# Designing a minibinder for a helix-turn-helix regulator

The target is a helix-turn-helix transcriptional regulator from Bifidobacterium.

Target sequence: MTQRMEDRLKPEEYIGLAADLESDYLEVKHFLVSARREQGITQNDIASFLGLSDTQVREFEQYDYDPRISELHEYAMAVGVRINPDPKRISESSVSYFTDNKDAAQVEPVEVLENERYTKMVFIENIAA

Starting binder: DEEEEEFEEESREELLEELKKFVRKRIKLIRKIGKDNGISDEVTNRVINKIEKQYKRVVSSDDDPYTIKSLIRALRKFYRLFLSFPFSR

Computed backbone of the complex, before any changes:
């Protein structure tokens, strides 16, 4: 039973959560770009594969570019990366259970493993732990 | 507080030095704001560690100057999020 006020975030917990969310995205973006580079795939190769201009691919790779989810997924397909989100409620104890079943490496795994996310992604399996 | 956009006369080393100064200044401000508003060291350090991680990544990368500037813009957004939180008001 959730009967405690601790289920509500304190102001400082909102700050930590916001930082985590921004950092999580940057880690995914970095992983994607690194996958391109490590495979020797040029930005022009991505542009040709996706039907984009070289400029559009370069812009996608900028730290401050905020893509639509479809853009992110198309880039991930072009570089052969699976993105596997692992949302958690922050009201759970800081427990990390199964984080080793990933194809899209959890690029920010160490810090993220101790952070919790909210129950937004309802399609995540209801794991009776 | 707004930087002038200089033509690409800045080298990678110059931009990395500017980024380093930017990051150091932001970290000091974050620590001060956290202390002034009663934010725990654990939360404050977590924010700082994520910023330092992005800085270290750029330092070790082959990113060109245009891309390095984009990190400054991304980190400014991050910092602004921290400042806009309604602690002090």
């Amino acid at each position: 039973m959730t009967q405690r006020m601790e289920d509500r975030l304190k102001p400082e917990e909102y700050i930590g959560l916001a930082a985590d969310l921004e950092s999580d995205y940057l880690e995914v973006k970095h992983f994607l770009v690194s996958a391109r580079r490590e495979q020797g795939i040029t930005q022009n190769d991505i542009a040709s594969f996706l039907g984009l201009s070289d400029t559009q691919v370069r812009e996608f790779e900028q730290y401050d570019y905020d893509p639509r989810i479809s853009e992110l997924h198309e880039y991930a397909m072009a570089v052969g990366v699976r993105i596997n989100p692992d949302p958690k409620r922050i009201s759970e104890s800081s427990v990390s259970y199964f984080t080793d079943n990933k194809d899209a490496a959890q690029v920010e795994p160490v810090e993220v493993l101790e952070n919790e996310r909210y129950t937004k992604m309802v399609f995540i399996e209801n794991i009776a732990a | 507080d707004e930087e002038e956009e200089e033509f690409e006369e800045e080298s990678r080393e110059e931009l990395l030095e500017e980024l380093k100064k930017f990051v150091r200044k932001r970290i000091k401000l974050i620590r001060k704001i956290g202390k002034d508003n009663g934010i725990s060291d654990e939360v404050t350090n977590r924010v700082i560690n994520k910023i330092e991680k992005q800085y270290k990544r750029v330092v070790s990368s082959d990113d060109d100057p245009y891309t390095i500037k984009s990190l400054i813009r991304a980190l400014r957004k991050f910092y602004r999020l921290f400042l806009s939180f309604p602690f002090s008001r």

All structures and outcomes here are computed predictions, not measurements.

## 1. R57K

Binder Arg57 makes a salt bridge with target Glu27 and a hydrogen bond to His30. Can lysine stand in?

Predicted affinity is lower, so the starting binder remains the working design. The variant cannot be placed reliably, but the result suggests that positive charge alone does not replace arginine.

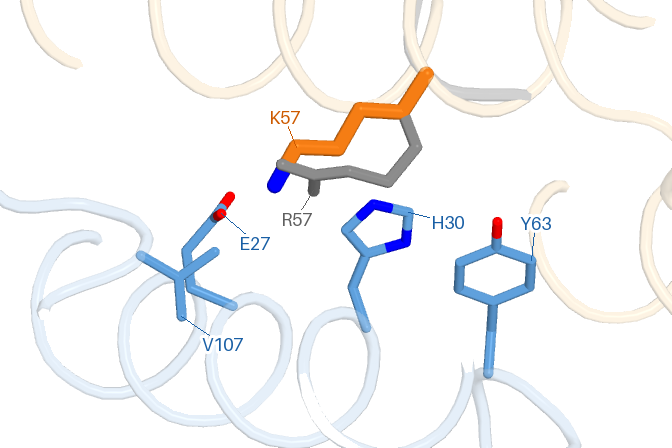
R57K overlaid on the earlier pose near Glu27 and His30, with the old side chain gray, the new one orange and target residues blue. Only one of the repeated predictions is pictured each time, with dashes for its possible hydrogen bonds; the text goes by what most predictions agree on, which may be fewer bonds.

## 2. Q54R, L71Q, R73P

Binder Gln54 touches target Leu26 and Glu27, Leu71 meets target Tyr63, and Arg73 pairs with target Asp64. What if all three change?

The modelled interface deteriorates sharply, leaving no dependable pose. Proline may disrupt helix 4, though any of the mutations could be responsible.

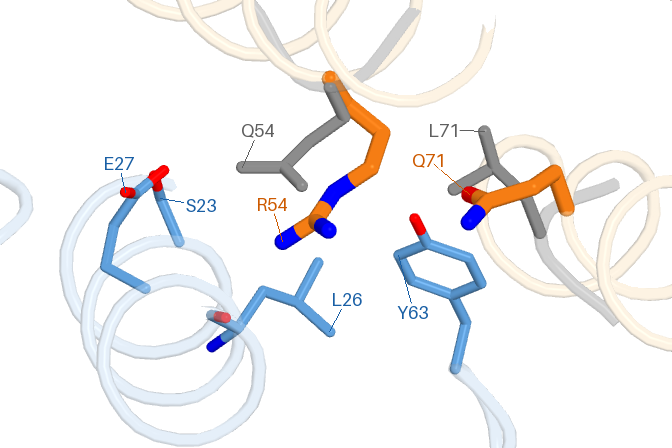
Q54R and L71Q overlaid on the earlier pose near target Leu26, Glu27 and Tyr63.

## 3. T67Q

In helix 4, binder Thr67 hydrogen-bonds to target Gln62 and rests against Tyr63. How does a longer polar side chain fare?

Computed binding goes up, and T67Q joins the working design. In a shifted pose, glutamine still touches target Tyr63 and hydrogen-bonds to Arg37 and the Glu61 backbone, probably thanks to its reach.

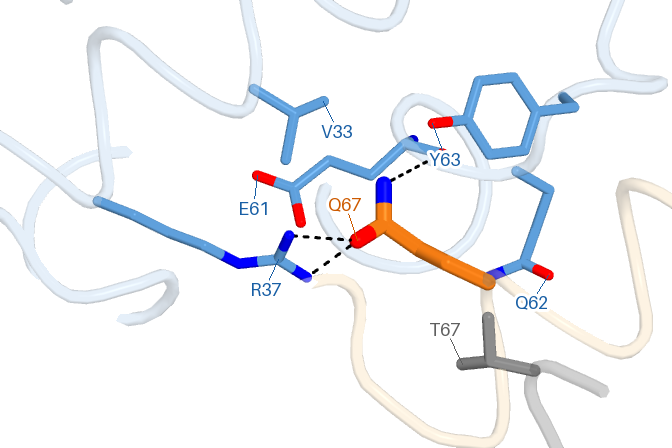
T67Q with target Arg37, Glu61, Gln62 and Tyr63.

## 4. S70E, L81M

Binder Ser70 hydrogen-bonds to the backbone of target Tyr63, while Leu81 touches target Ala18. Do glutamate and methionine suit these sites?

This variant is predicted to bind far more weakly, and its placement is uncertain. Glutamate may be crowded or repelled by target Asp64, but its effect is not isolated.

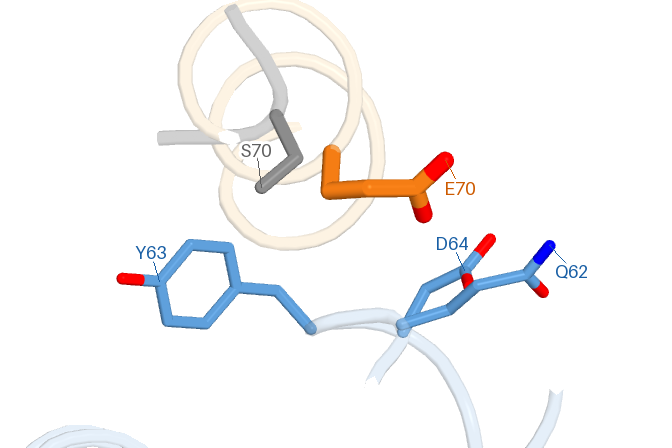
S70E with target Gln62, Tyr63 and Asp64.

## 5. V43Y, R46Y, L81W

Binder Val43 touches target Glu12 and Ile15, Arg46 grazes target Asp20, and Leu81 meets target Ala18. What do aromatic replacements do?

Predicted affinity is about the same, and none is kept. On the target, the tyrosines hydrogen-bond to the Gly16 backbone and Asp20, and tryptophan reaches Ile15. Losses elsewhere may offset these gains.

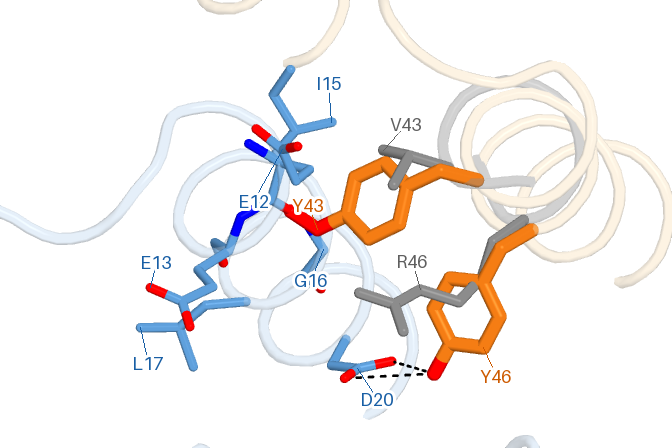
V43Y and R46Y near target Glu12, Gly16 and Asp20, with the old binder overlaid on the new pose.

## 6. R46D, R57K

Binder Arg46 lies near target Asp20, and Arg57 now hydrogen-bonds to target His30 and Tyr63. What happens with aspartate and lysine?

Computed binding goes down. Lys57 pairs with target Glu27 but lacks arginine's hydrogen bonds, while Asp46 brings a like charge close to target Asp20. Both may contribute.

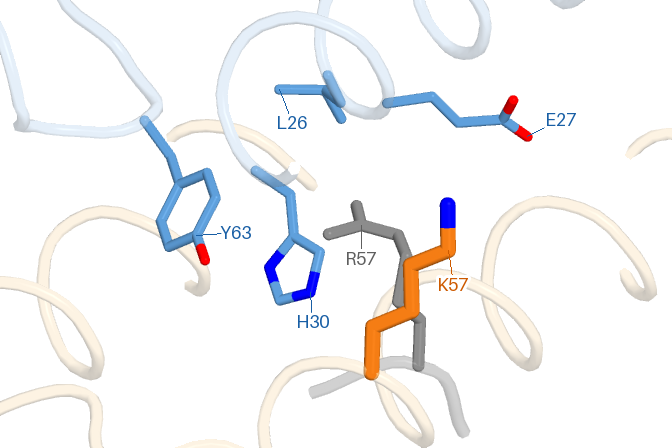
R57K with target Glu27, His30 and Tyr63.

## 7. V58N, Y66W

Binder Val58 and Tyr66 only brush target Tyr63 and Gln62, respectively. Does replacing them matter?

Computed binding holds roughly steady, and the working design stays. Asn58 hydrogen-bonds to target Tyr63, and Trp66 lies against target Arg58, Glu61 and Gln62. Neighbouring contacts disappear, perhaps cancelling the benefit.

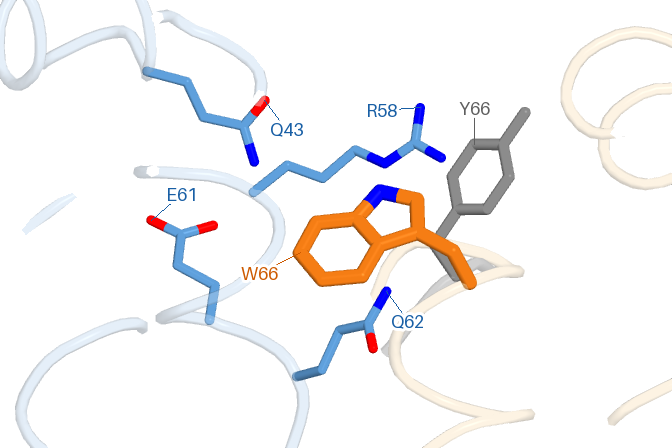
Y66W with target Arg58, Glu61 and Gln62.

## 8. R46T, R73A, R89W

Binder Arg46 skims target Asp20, Arg73 bonds with target Gln62 and Asp64, and Arg89 has no lasting partner. Can these arginines be replaced?

Predicted affinity is much lower. Thr46 remains peripheral and Trp89 reaches target Pro11 and Tyr14, but Ala73 gives up a hydrogen bond and salt bridge. That loss is a plausible, unproven cause.

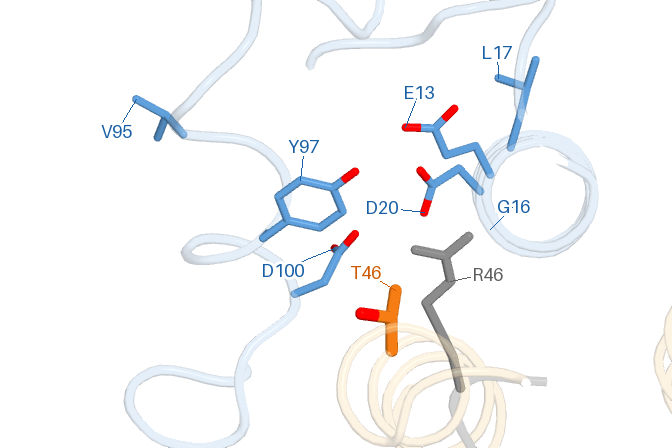
R46T with target Gly16, Asp20 and Asp100.

## 9. R57M

Binder Arg57, in helix 3, hydrogen-bonds to target His30 and Tyr63. Will long, uncharged methionine serve?

The modelled interface deteriorates. Methionine touches target Glu27, His30 and Tyr63 without hydrogen-bonding, which suggests that arginine's polar tip matters.

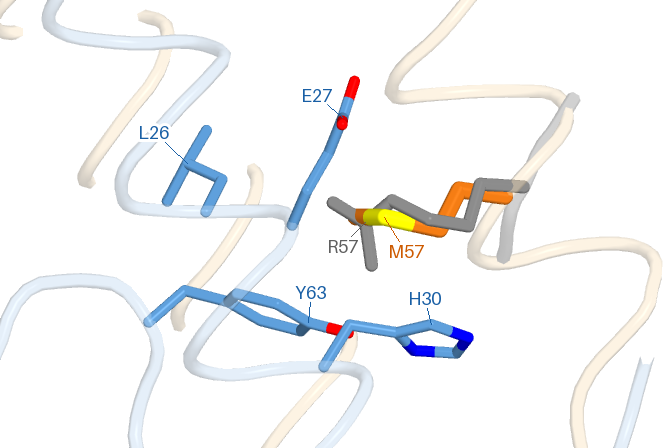
R57M with target Glu27, His30 and Tyr63.

## 10. R46K, R57V, R76P

Binder Arg46 sits loosely by target Asp20, Arg57 engages target His30 and Tyr63, and Arg76 makes no consistent contact. How does this combination fare?

Computed binding goes down steeply, although Lys46 forms a salt bridge with target Asp20. Val57 loses the hydrogen bonds, and proline may distort helix 4 without touching the target.

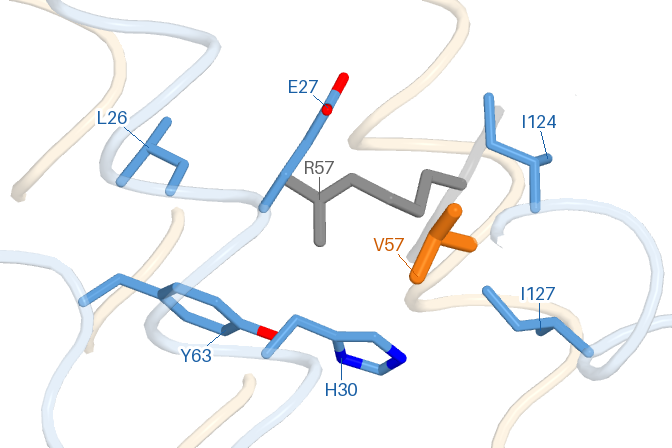
R57V with target Glu27, His30 and Tyr63.

## 11. R12K, R57M, R73L

Binder Arg12 has no regular partner, whereas Arg57 bonds with target His30 and Tyr63, and Arg73 with target Gln62 and Asp64. What if the first becomes lysine and the others hydrophobic?

Predicted affinity is far lower. Met57 and Leu73 still touch target His30 and Asp64, respectively, but nonpolar contact apparently cannot replace the polar bonds.

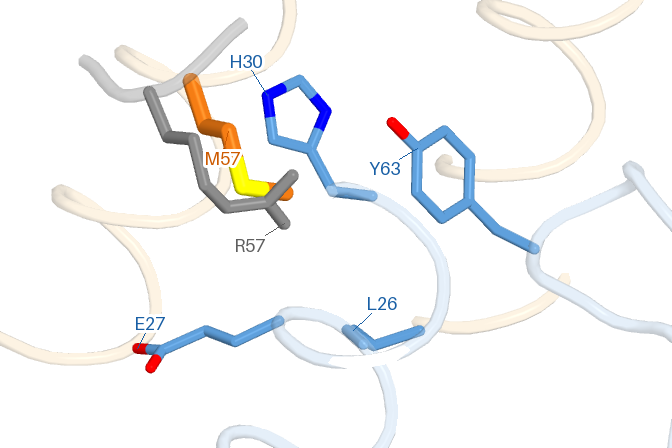
R57M with target Leu26, His30 and Tyr63.

## 12. G38S, I39S

In a binder loop, Gly38 grazes target Glu12 and Ile39 leans on target Ile15. What do serines do here?

The modelled interface deteriorates greatly. Ser38 finds no stable partner, and Ser39 meets target Glu12 instead of Ile15. Losing either glycine's flexibility or isoleucine's hydrophobic contact could explain this.

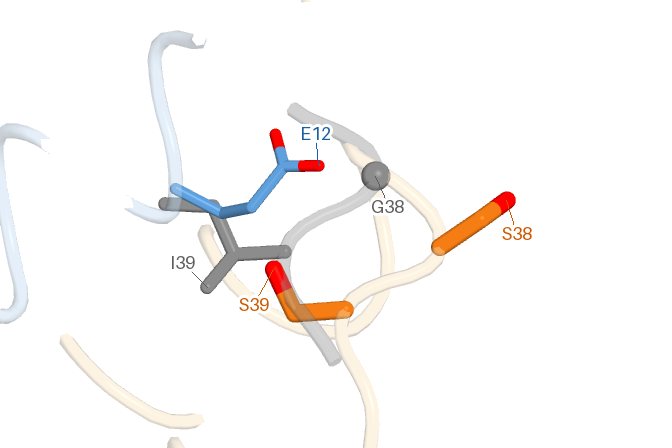
G38S and I39S near target Glu12, with the old binder overlaid on the new pose.

## 13. D62E

Binder Asp62, in another loop, hydrogen-bonds through its backbone to target Arg37. Does a longer acid change things?

Predicted affinity hardly moves, so aspartate stays. Glutamate forms a salt bridge with target Arg37, but the shifted pose sheds helix 3 contacts, possibly an even trade.

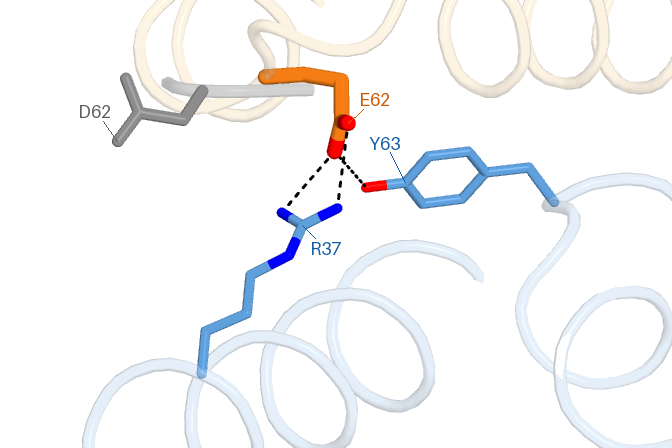
D62E near target Arg37 and Tyr63, with the old binder overlaid on the new pose.

## 14. E42K, N49S

Neither Glu42 nor Asn49, in the binder's helix 3, consistently touches the target. Can mutating them make a difference?

The variant is predicted to bind more tightly and becomes the working design. Lys42 reaches target Phe98, while Ser49 remains unpartnered. Reversing the charge may suit this acidic target, although neither mutation is tested alone.

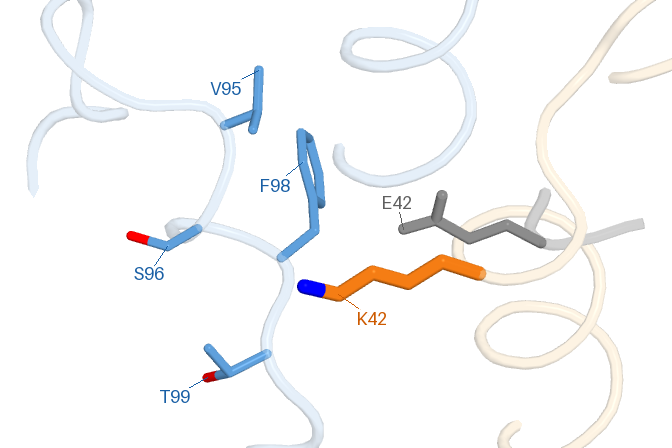
E42K with target Ser96, Phe98 and Thr99.

## 15. L81Y

Binder Leu81 now nestles against target Ala18 and Ala19. How does tyrosine compare?

Computed binding goes down, so leucine stays. Tyrosine retains only target Ala18 as the pose shifts. Shape or polarity seems likelier than bulk to be the cause, since tryptophan is tolerated within step 5.

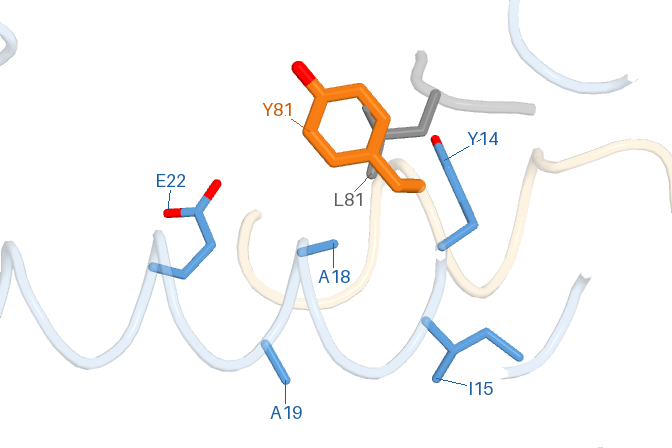
L81Y with target Ile15, Ala18 and Ala19.

## 16. V43I, R46H, Q54N

Binder Val43 touches target Glu12 and Ile15, Arg46 now pairs with target Asp20, and Gln54 meets target Ser23 and Leu26. What comes of reshaping this face of helix 3?

The modelled interface improves, and all three mutations are kept. Ile43 adds target Glu13 and Thr99, His46 touches target Gly16 and hydrogen-bonds to Asp20, and Asn54 preserves glutamine's contacts. Binder Lys42 also gains hydrogen bonds to target Ser96 and the Phe98 backbone. A closer overall fit may be the reason.

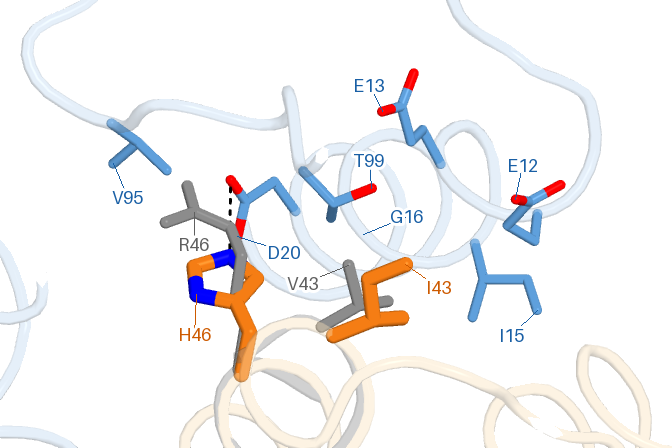
R46H and V43I near target Glu13, Gly16, Asp20 and Thr99, with the old binder overlaid on the new pose.

## What this target wants from a binder

The best design carries E42K, V43I, R46H, N49S, Q54N and T67Q. Its interface is confidently modelled, and its predicted affinity is far higher than the starting binder's.

Final sequence: DEEEEEFEEESREELLEELKKFVRKRIKLIRKIGKDNGISDKITNHVISKIEKNYKRVVSSDDDPYQIKSLIRALRKFYRLFLSFPFSR

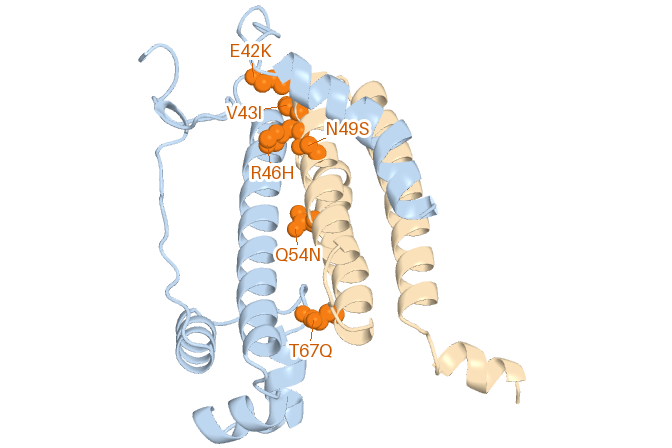
The final complex, with the target pale blue, the binder pale orange and mutated side chains as orange spheres.

The predictions favor specific polar side chains on the binder: arginine at 57 beside target Glu27 and His30, and glutamine at 67 reaching target Arg37. Less directly, combined mutations support a small Ser70 against the backbone of target Tyr63, and Arg73 paired with target Asp64.

Along helix 3, they favor Lys42 by target Ser96, a hydrophobic Ile43 by target Ile15, and hydrogen-bonding His46 and Asn54 by target Asp20 and Ser23. Binder Leu81 and nearby phenylalanines cover target Ile15, Ala18 and Ala19.

The predictions argue against replacing Arg57 or putting tyrosine at 81. With less certainty, they discourage prolines in helix 4, acids facing target Asp20 or Asp64, and serines at 38 and 39. Extra contacts alone do not ensure higher predicted affinity, because others can be lost in exchange.